Redesigning a nanobody against a DUF5339 domain-containing protein

The surface this nanobody covers lies mostly along a helix near the C-terminus of its target, a DUF5339 domain-containing protein from Morganellaceae. Exposed leucines sit there among polar and charged side chains. All structures here are computer models, and every effect on binding is predicted from them rather than measured.

Target sequence: MKRLLLAFCLTPVLAMAENAPLNISELANDYCEITGQTLSEAYSTNKTNSELTQATIAKLKSENVDLKQLETLESDLRQNLATAIDAIRSNKSNFANEADFQKSLNDSISACKLQTELLLNKS

Starting nanobody: DVQLVESGGGLVQPGGSLRLSCAASESISSSTPMAWYRQGPGEQRELVAVILGDGNTIYADSVKGRFTISRDNAKNMVYLLMSNLRPEDTAVYYCNRGRDPPWGQGTQVTVSS

Here is the predicted structure of the unmutated complex.
């Protein structure tokens, strides 16, 4: 249960899909890697929730990860990131060490990529 | 370096059923998501079904209700039960851990009208 908490927090909400993105697997990969790095920093640094969330939004924009193509509202993403960061920090003792956390995070990033790709490939 | 070997493909008529198997050469963590993909002639490989570490499953809309993914972690196996097959399901089917190489040779499924 706790090892899968991260997968649900990374997955975008695709309530109103109108058009499939041109390269679904690349979009899913970039989104999930960038948001996954945020969660890695939540574990390993003292940056505030707001700092991490704002940096994540800026990184997505600079890497041309278009939230419109993910059909994800920026406000929903900010809320989901904030929730995931808090969950990591409140449950940090559930991980034996950083290597244990990183393995769980890598599984969650992989789940994020697969789930996002399937959600985007609804047409 | 985990090797994945797909099997169980064949020629079936529309409406038929097949069960695909994916054998892993060594243990894969039960928390690792596993997936089936397919690739038709001249097309890109597309994701068909996912099974997550907690056992939850997710399907592409084109196969939902007809395909069932499952896994047996003790046997290092992943399965795809395909029913009510259609000509558009004709493809080479692959299993993988996300889109990470290496890919197996796949197993050919041909649904002839």
């Amino acid at each position: 249960m706790k090892r899968l908490l991260l997968a649900f927090c990374l997955t975008p909400v695709l309530a109103m899909a109108e058009n499939a993105p041109l390269n679904i697997s690349e979009l899913a990969n970039d989104y999930c890697e960038i948001t996954g790095q945020t969660l890695s920093e939540a574990y390993s640094t003292n940056k505030t929730n707001s700092e991490l969330t704002q940096a994540t939004i800026a990184k997505l924009k600079s890497e041309n990860v278009d939230l419109k193509q993910l059909e994800t509202l920026e406000s929903d993403l900010r809320q989901n990131l904030a929730t995931a960061i808090d969950a990591i920090r409140s449950n940090k003792s559930n991980f034996a060490n950083e290597a244990d956390f990183q393995k769980s995070l890598n599984d969650s990033i992989s789940a994020c990529k697969l789930q996002t790709e399937l959600l985007l490939n609804k047409s | 370096d985990v090797q994945l070997v797909e099997s169980g493909g064949g020629l079936v008529q529309p409406g038929g059923s097949l069960r695909l198997s994916c054998a892993a050469s060594e243990s894969i963590s039960s928390s690792t998501p596993m997936a089936w993909y397919r690739q038709g002639p001249g097309e890109q490989r597309e994701l068909v079904a996912v099974i997550l570490g907690d056992g939850n499953t997710i399907y592409a809309d084109s196969v939902k209700g007809r395909f069932t993914i499952s896994r047996d972690n003790a046997k290092n196996m992943v399965y795809l039960l395909m029913s009510n097959l259609r000509p558009e399901d004709t493809a080479v089917y692959y299993c993988n851990r996300g889109r990470d190489p290496p890919w197996g040779q796949g197993t050919q499924v041909t649904v002839s009208s």

Numbering runs sequentially along each chain, not by an antibody scheme. At the start, the binder's CDR1 loop meets target Asp107, Ser110 and Ala111. Binder Ala35, framework Leu47 and CDR2 cover the stretch around target Leu114 and Leu118, while Arg99 in CDR3 forms a salt bridge with target Glu117. Each new design is built from, and compared with, the best so far, called the working design.

Q: How does predicted binding shift, if at all, with N56L?

A: It shifts downward. Binder Asn56, in CDR2, has no steady contact with the target, yet with leucine there the model cannot place the binder confidently. No lost contact explains this, and the starting design stays.

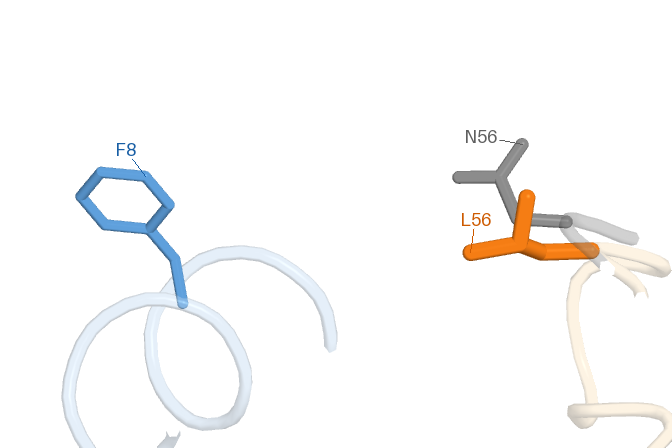
N56L near target Phe8, with the old side chain in gray, the new one in orange and the target in blue. These views use one predicted model apiece and draw its polar contacts as dashes; the text follows the consensus of the predictions, so the two can differ.

Q: After T32V/I58L/R97T, how well is the binder expected to bind?

A: Probably better than before, and this becomes the working design. In CDR1, Val32 only grazes target Asp107, as threonine did. In CDR2, Leu58 rests on target Gln115 and Leu118, as isoleucine did. In CDR3, Thr97 brushes target Ser110 and Leu114, where arginine had no steady contact. The pose shifts, bringing binder Pro33 onto target Leu114 and breaking the salt bridge from binder Arg99 to target Glu117. No one mutation can take the credit.

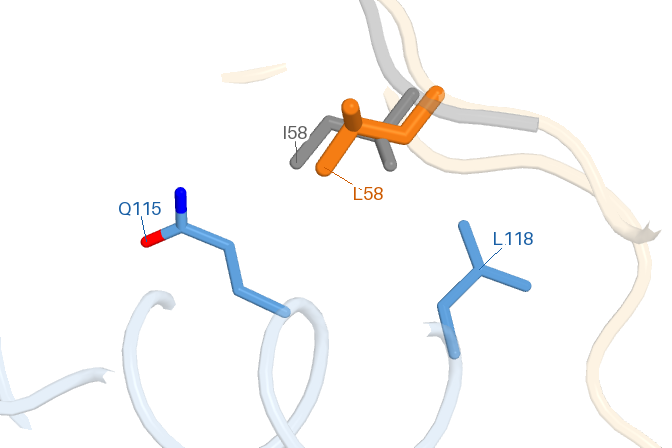
I58L beside target Gln115 and Leu118.

Q: Is P33L/G98A/R99L a weaker or stronger partner for the target?

A: Much weaker, the prediction says, and it is dropped. Binder Pro33 had lain against target Asp107, Ser110, Ala111 and Leu114, while Gly98 and Arg99 touched the helix only lightly. Now no reliable pose emerges. Losing that compact, rigid ring may be the problem, but the three mutations cannot be separated.

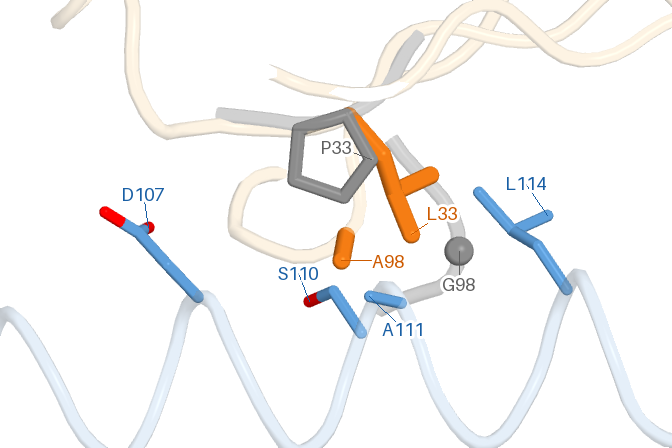
P33L and G98A laid onto the earlier pose, with target Asp107, Ser110, Ala111 and Leu114.

Q: Which way does S31A move predicted binding?

A: Sharply downward, so serine stays. Binder Ser31, in CDR1, hydrogen-bonds to target Asp107. Alanine lacks only the hydroxyl, yet the pose becomes uncertain. This suggests that the charged patch needs a polar neighbor.

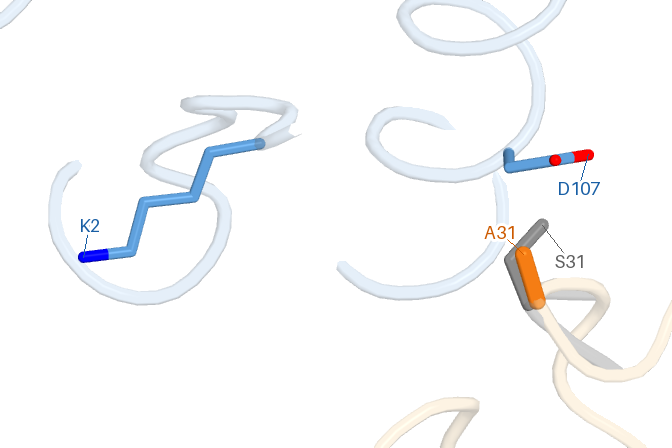
S31A with target Lys2 and Asp107.

Q: How well should the binder hold on after V32P/L58H/G98I?

A: Probably far less well, and the working design is unchanged. Binder Val32 and Gly98 had only marginal contacts, while Leu58 covered target Gln115 and Leu118. The variant finds no convincing placement. Proline could bend CDR1, histidine is a more polar cover for a leucine, and isoleucine adds branched bulk to CDR3; any might be responsible.

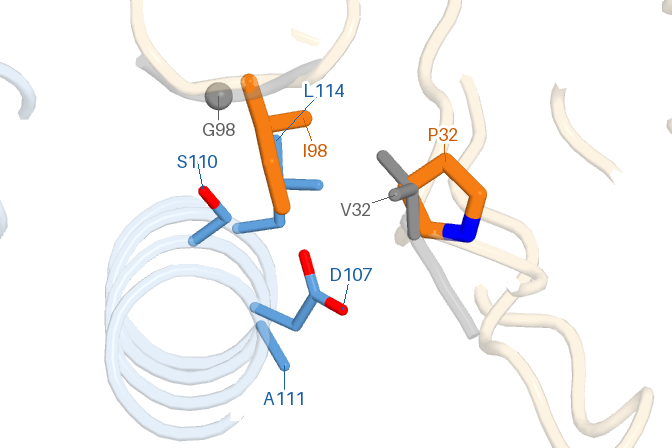
G98I and V32P laid onto the earlier pose, with target Asp107, Ser110, Ala111 and Leu114.

Q: Does Y59V make a weaker or stronger partner?

A: Weaker, it appears from the model, and tyrosine is kept. At this CDR2 position, both tyrosine and valine just skim target Leu118, so the contacts do not account for the drop.

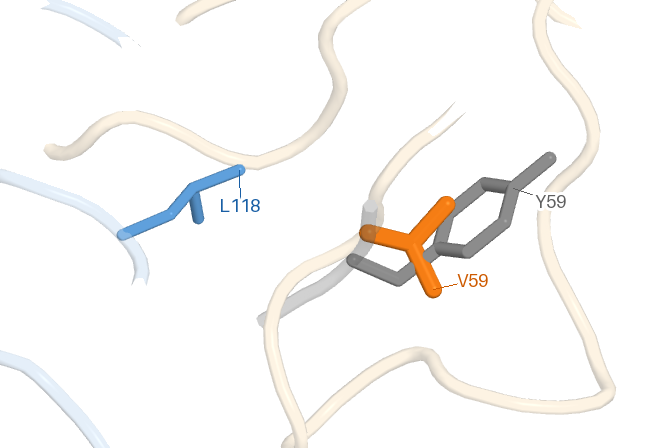
Y59V near target Leu118.

Q: Does computed binding shift with V32T?

A: It shifts upward, giving a new working design. Valine merely brushed target Asp107, whereas the restored threonine hydrogen-bonds to it. The two are nearly the same shape, so the hydroxyl probably makes the difference. Binder Arg99 also gains a hydrogen bond to target Asn106, and binder Pro33 leaves target Leu114. In hindsight, the earlier gain likely came from I58L, R97T or both.

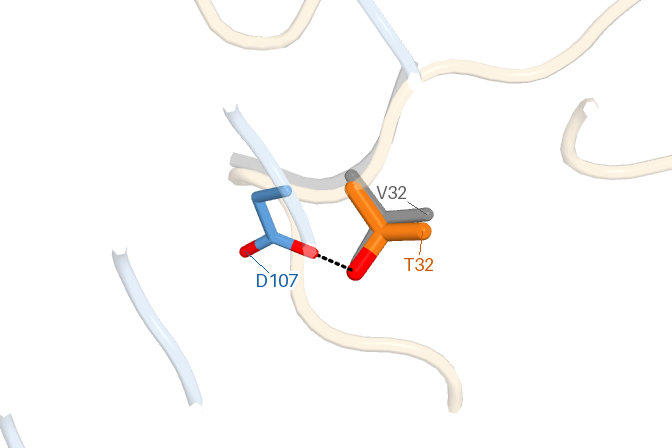
V32T beside target Asp107.

Q: After G98D, how well is the binder predicted to bind?

A: Probably better than before, and Asp98 joins the working design. Glycine hardly reached target Lys113 and Leu114. Aspartate presses against both and against target Ser110, to which it also hydrogen-bonds. A short polar side chain seems to fill unused space, and the nearby lysine may welcome its negative charge. Binder Arg99 moves too, giving up target Glu33, Asn106 and Ile109 to rest on Ser25 and regain its salt bridge with Glu117.

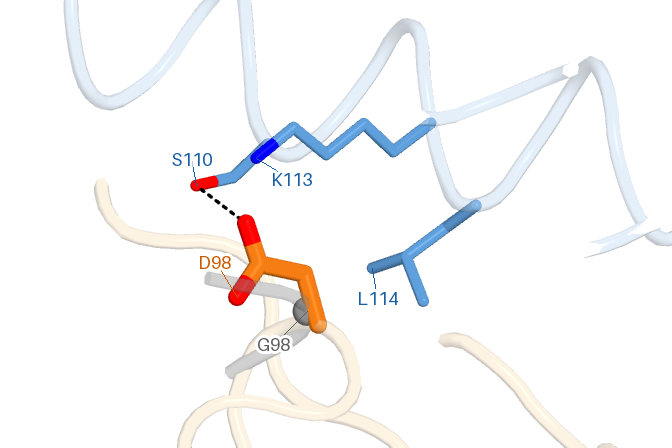
G98D among target Ser110, Lys113 and Leu114.

Q: Is P33I/L52I/D98A a weaker or stronger partner?

A: Far weaker, by prediction, and it is set aside. The model settles on no pose after three contact residues change together: binder Pro33 on the helix, Leu52 of CDR2 on target Ala111 and Gln115, and Asp98 with its hydrogen bond to target Ser110. Alanine cannot make that bond and the isoleucines may fit poorly, but the blame cannot be divided.

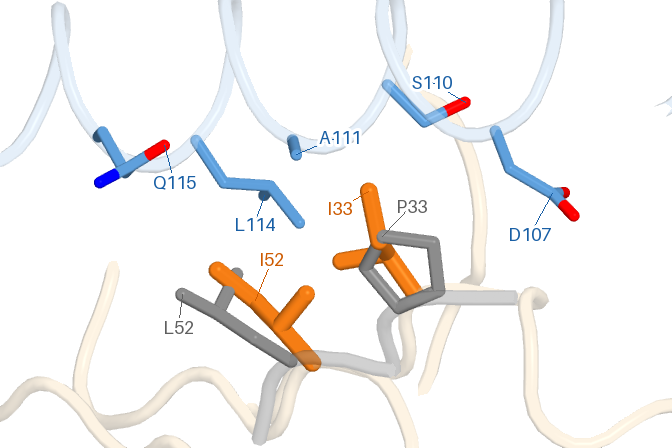
P33I and L52I laid onto the earlier pose, with target Asp107, Ser110, Ala111, Leu114 and Gln115.

Q: What happens to predicted binding with P101Q?

A: It does not really shift, so proline stays. Neither residue makes steady contact with the target from this CDR3 position. Neighboring binder Asp100 gains a salt bridge to target Lys113, which shows that an extra contact need not improve a design.

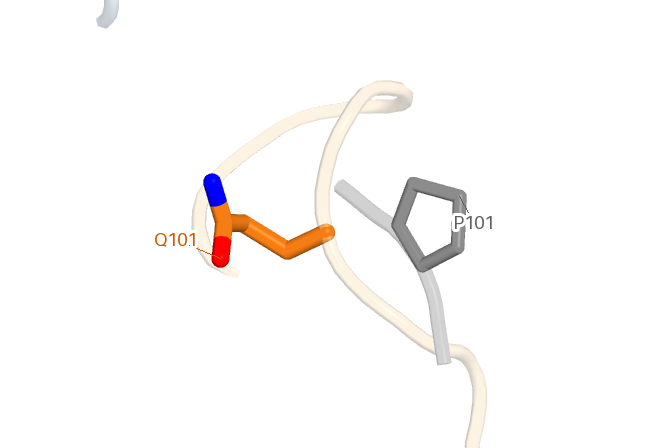
P101Q, with the old binder laid onto the new pose and no target residue close enough to draw.

Q: With T32N, how well is the binder expected to bind?

A: Probably much less well, and the mutation is discarded. Binder Thr32 hydrogen-bonds to target Asp107, but asparagine makes only glancing contact. Polarity alone seems insufficient: threonine's small, branched shape may be what puts a donor in the right place.

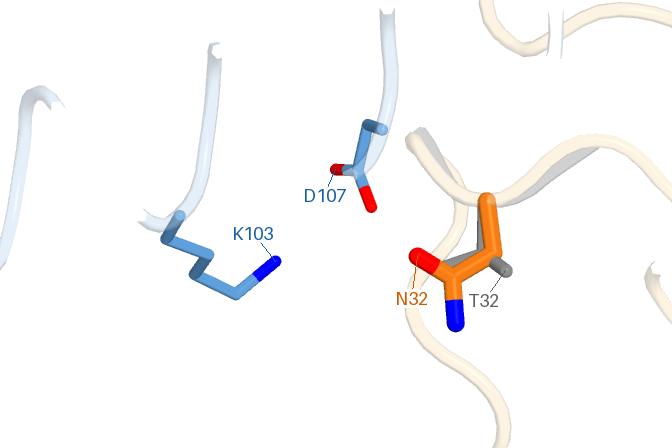
T32N near target Lys103 and Asp107, with the old binder laid onto the new pose.

Q: Is the S31E variant a weaker or stronger partner?

A: Apparently neither, in the model, so the working design stands. Binder Ser31 by now hydrogen-bonds to both target Lys103 and Asp107, while glutamate only grazes Asp107. Those particular bonds therefore seem dispensable if the replacement is polar and comfortable in water.

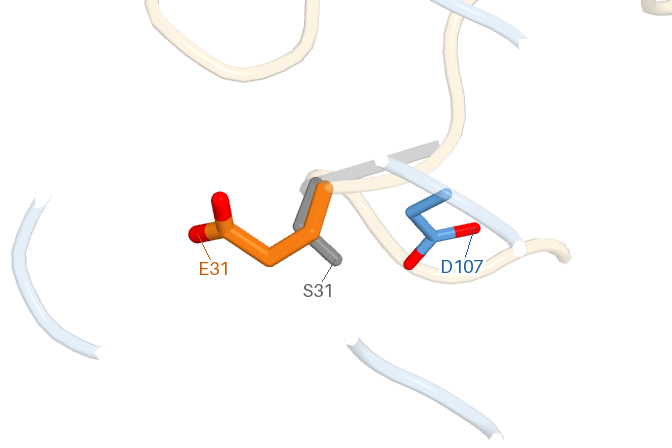
S31E near target Asp107, with the old binder laid onto the new pose.

Q: How does Y59V shift predicted binding in the present working design?

A: Hardly at all, and it is not adopted. Both side chains again just skim target Leu118. The same mutation was harmful earlier, so its effect appears to depend on the rest of the binder, in a way these contacts do not reveal.

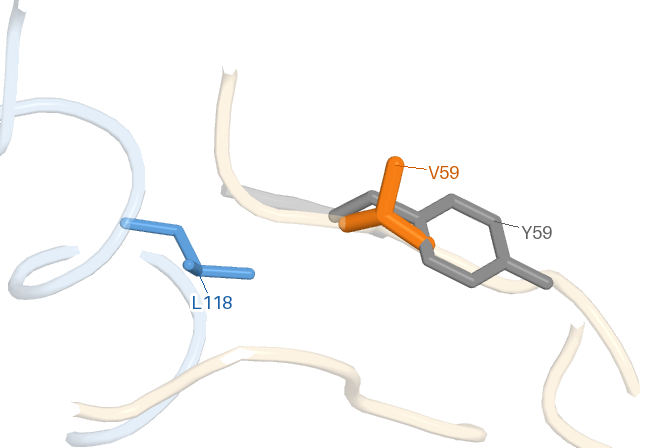
Y59V near target Leu118, with the old binder laid onto the new pose.

Q: After S31D, what is the binding prediction?

A: Probably about as good as before, and serine is retained. Like glutamate, aspartate gives up the hydrogen bonds to target Lys103 and Asp107 and keeps only a faint touch on the latter. An acid may be tolerated because the patch carries a positive charge as well as a negative one.

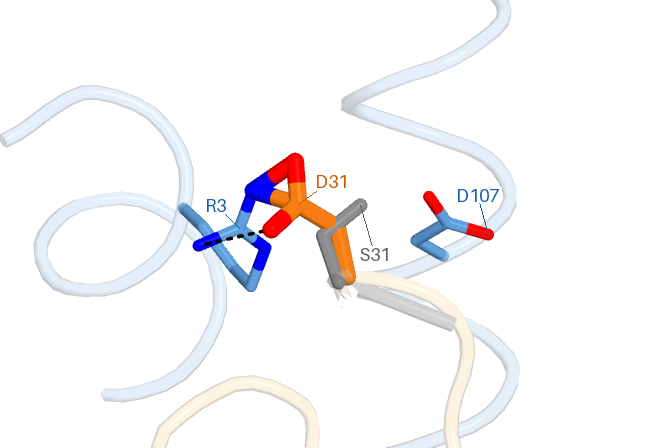
S31D with target Arg3 and Asp107, the old binder laid onto the new pose.

Q: Would L52W/L58F/Y59H be a weaker or stronger partner?

A: Much weaker, the model suggests, and it goes no further. Binder Leu52 and Leu58 had together covered target Ala111, Gln115 and Leu118, with Tyr59 at the margin. The variant has no dependable pose. Larger rings may overcrowd this part of the helix, though none of these mutations is tested alone.

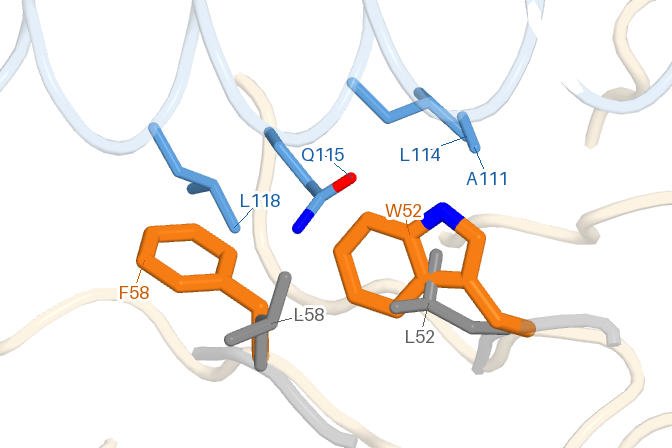
L52W and L58F laid onto the earlier pose, with target Ala111, Leu114, Gln115 and Leu118.

Q: Where does T32W take predicted binding?

A: Steeply downward, so threonine remains. Tryptophan replaces the hydroxyl that bonds to target Asp107 with a large double ring, and the binder's placement becomes doubtful. This fits a position that needs a compact side chain.

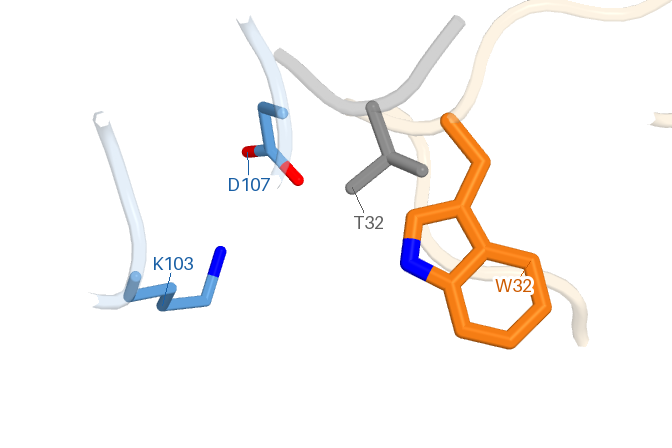
T32W near target Lys103 and Asp107.

Q: How well is the binder expected to bind after S31I?

A: Probably far less well, and it is not kept. Isoleucine cannot replace serine's hydrogen bonds to target Lys103 and Asp107, and no trustworthy pose results. Alanine and isoleucine both fare badly where two acids are tolerated, so polarity seems to matter more than size here.

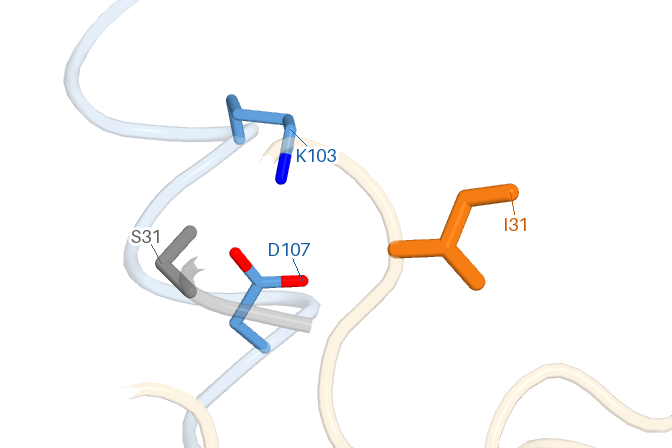
S31I laid onto the earlier pose, with target Lys103 and Asp107.

Q: Is the L58V variant a weaker or stronger partner?

A: Weaker, it appears from the prediction, so leucine stays. Binder Leu58 spans target Gln115 and Leu118, while valine keeps only Leu118. One carbon shorter, it probably lacks the reach to cover both.

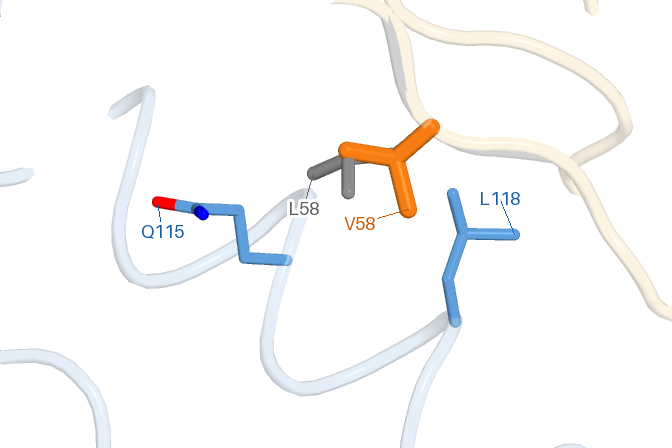
L58V beside target Gln115 and Leu118, with the old binder laid onto the new pose.

The best design overall is the one reached with G98D. It differs from the start by I58L/R97T/G98D, has a confidently modelled interface and is predicted to bind far better.

Final nanobody: DVQLVESGGGLVQPGGSLRLSCAASESISSSTPMAWYRQGPGEQRELVAVILGDGNTLYADSVKGRFTISRDNAKNMVYLLMSNLRPEDTAVYYCNTDRDPPWGQGTQVTVSS

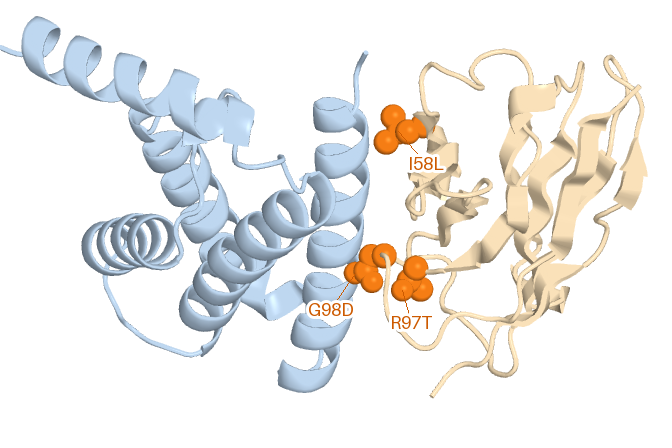
The final complex, with the target in pale blue, the binder in pale orange and side chains that differ from the start as orange spheres.

For this target, the predictions favor a nonpolar center with polar edges. Binder Ala35, Leu47, Val50, Leu52 and Leu58 cover the helix around target Leu114, Gln115 and Leu118, and position 58 does better with leucine's reach than with valine's. Binder Pro33 lies against target Asp107, Ser110 and Ala111, and is best left alone, although it was only replaced alongside other mutations.

Near target Lys103 and Asp107, the models prefer serine or an acid at binder position 31 and threonine at 32. In CDR3, they favor Asp98 against target Ser110, Lys113 and Leu114, with Arg99 pairing with target Glu117. They argue against nonpolar residues at 31, asparagine or tryptophan at 32, leucine at 56 and, less certainly, bulky rings at 52 and 58.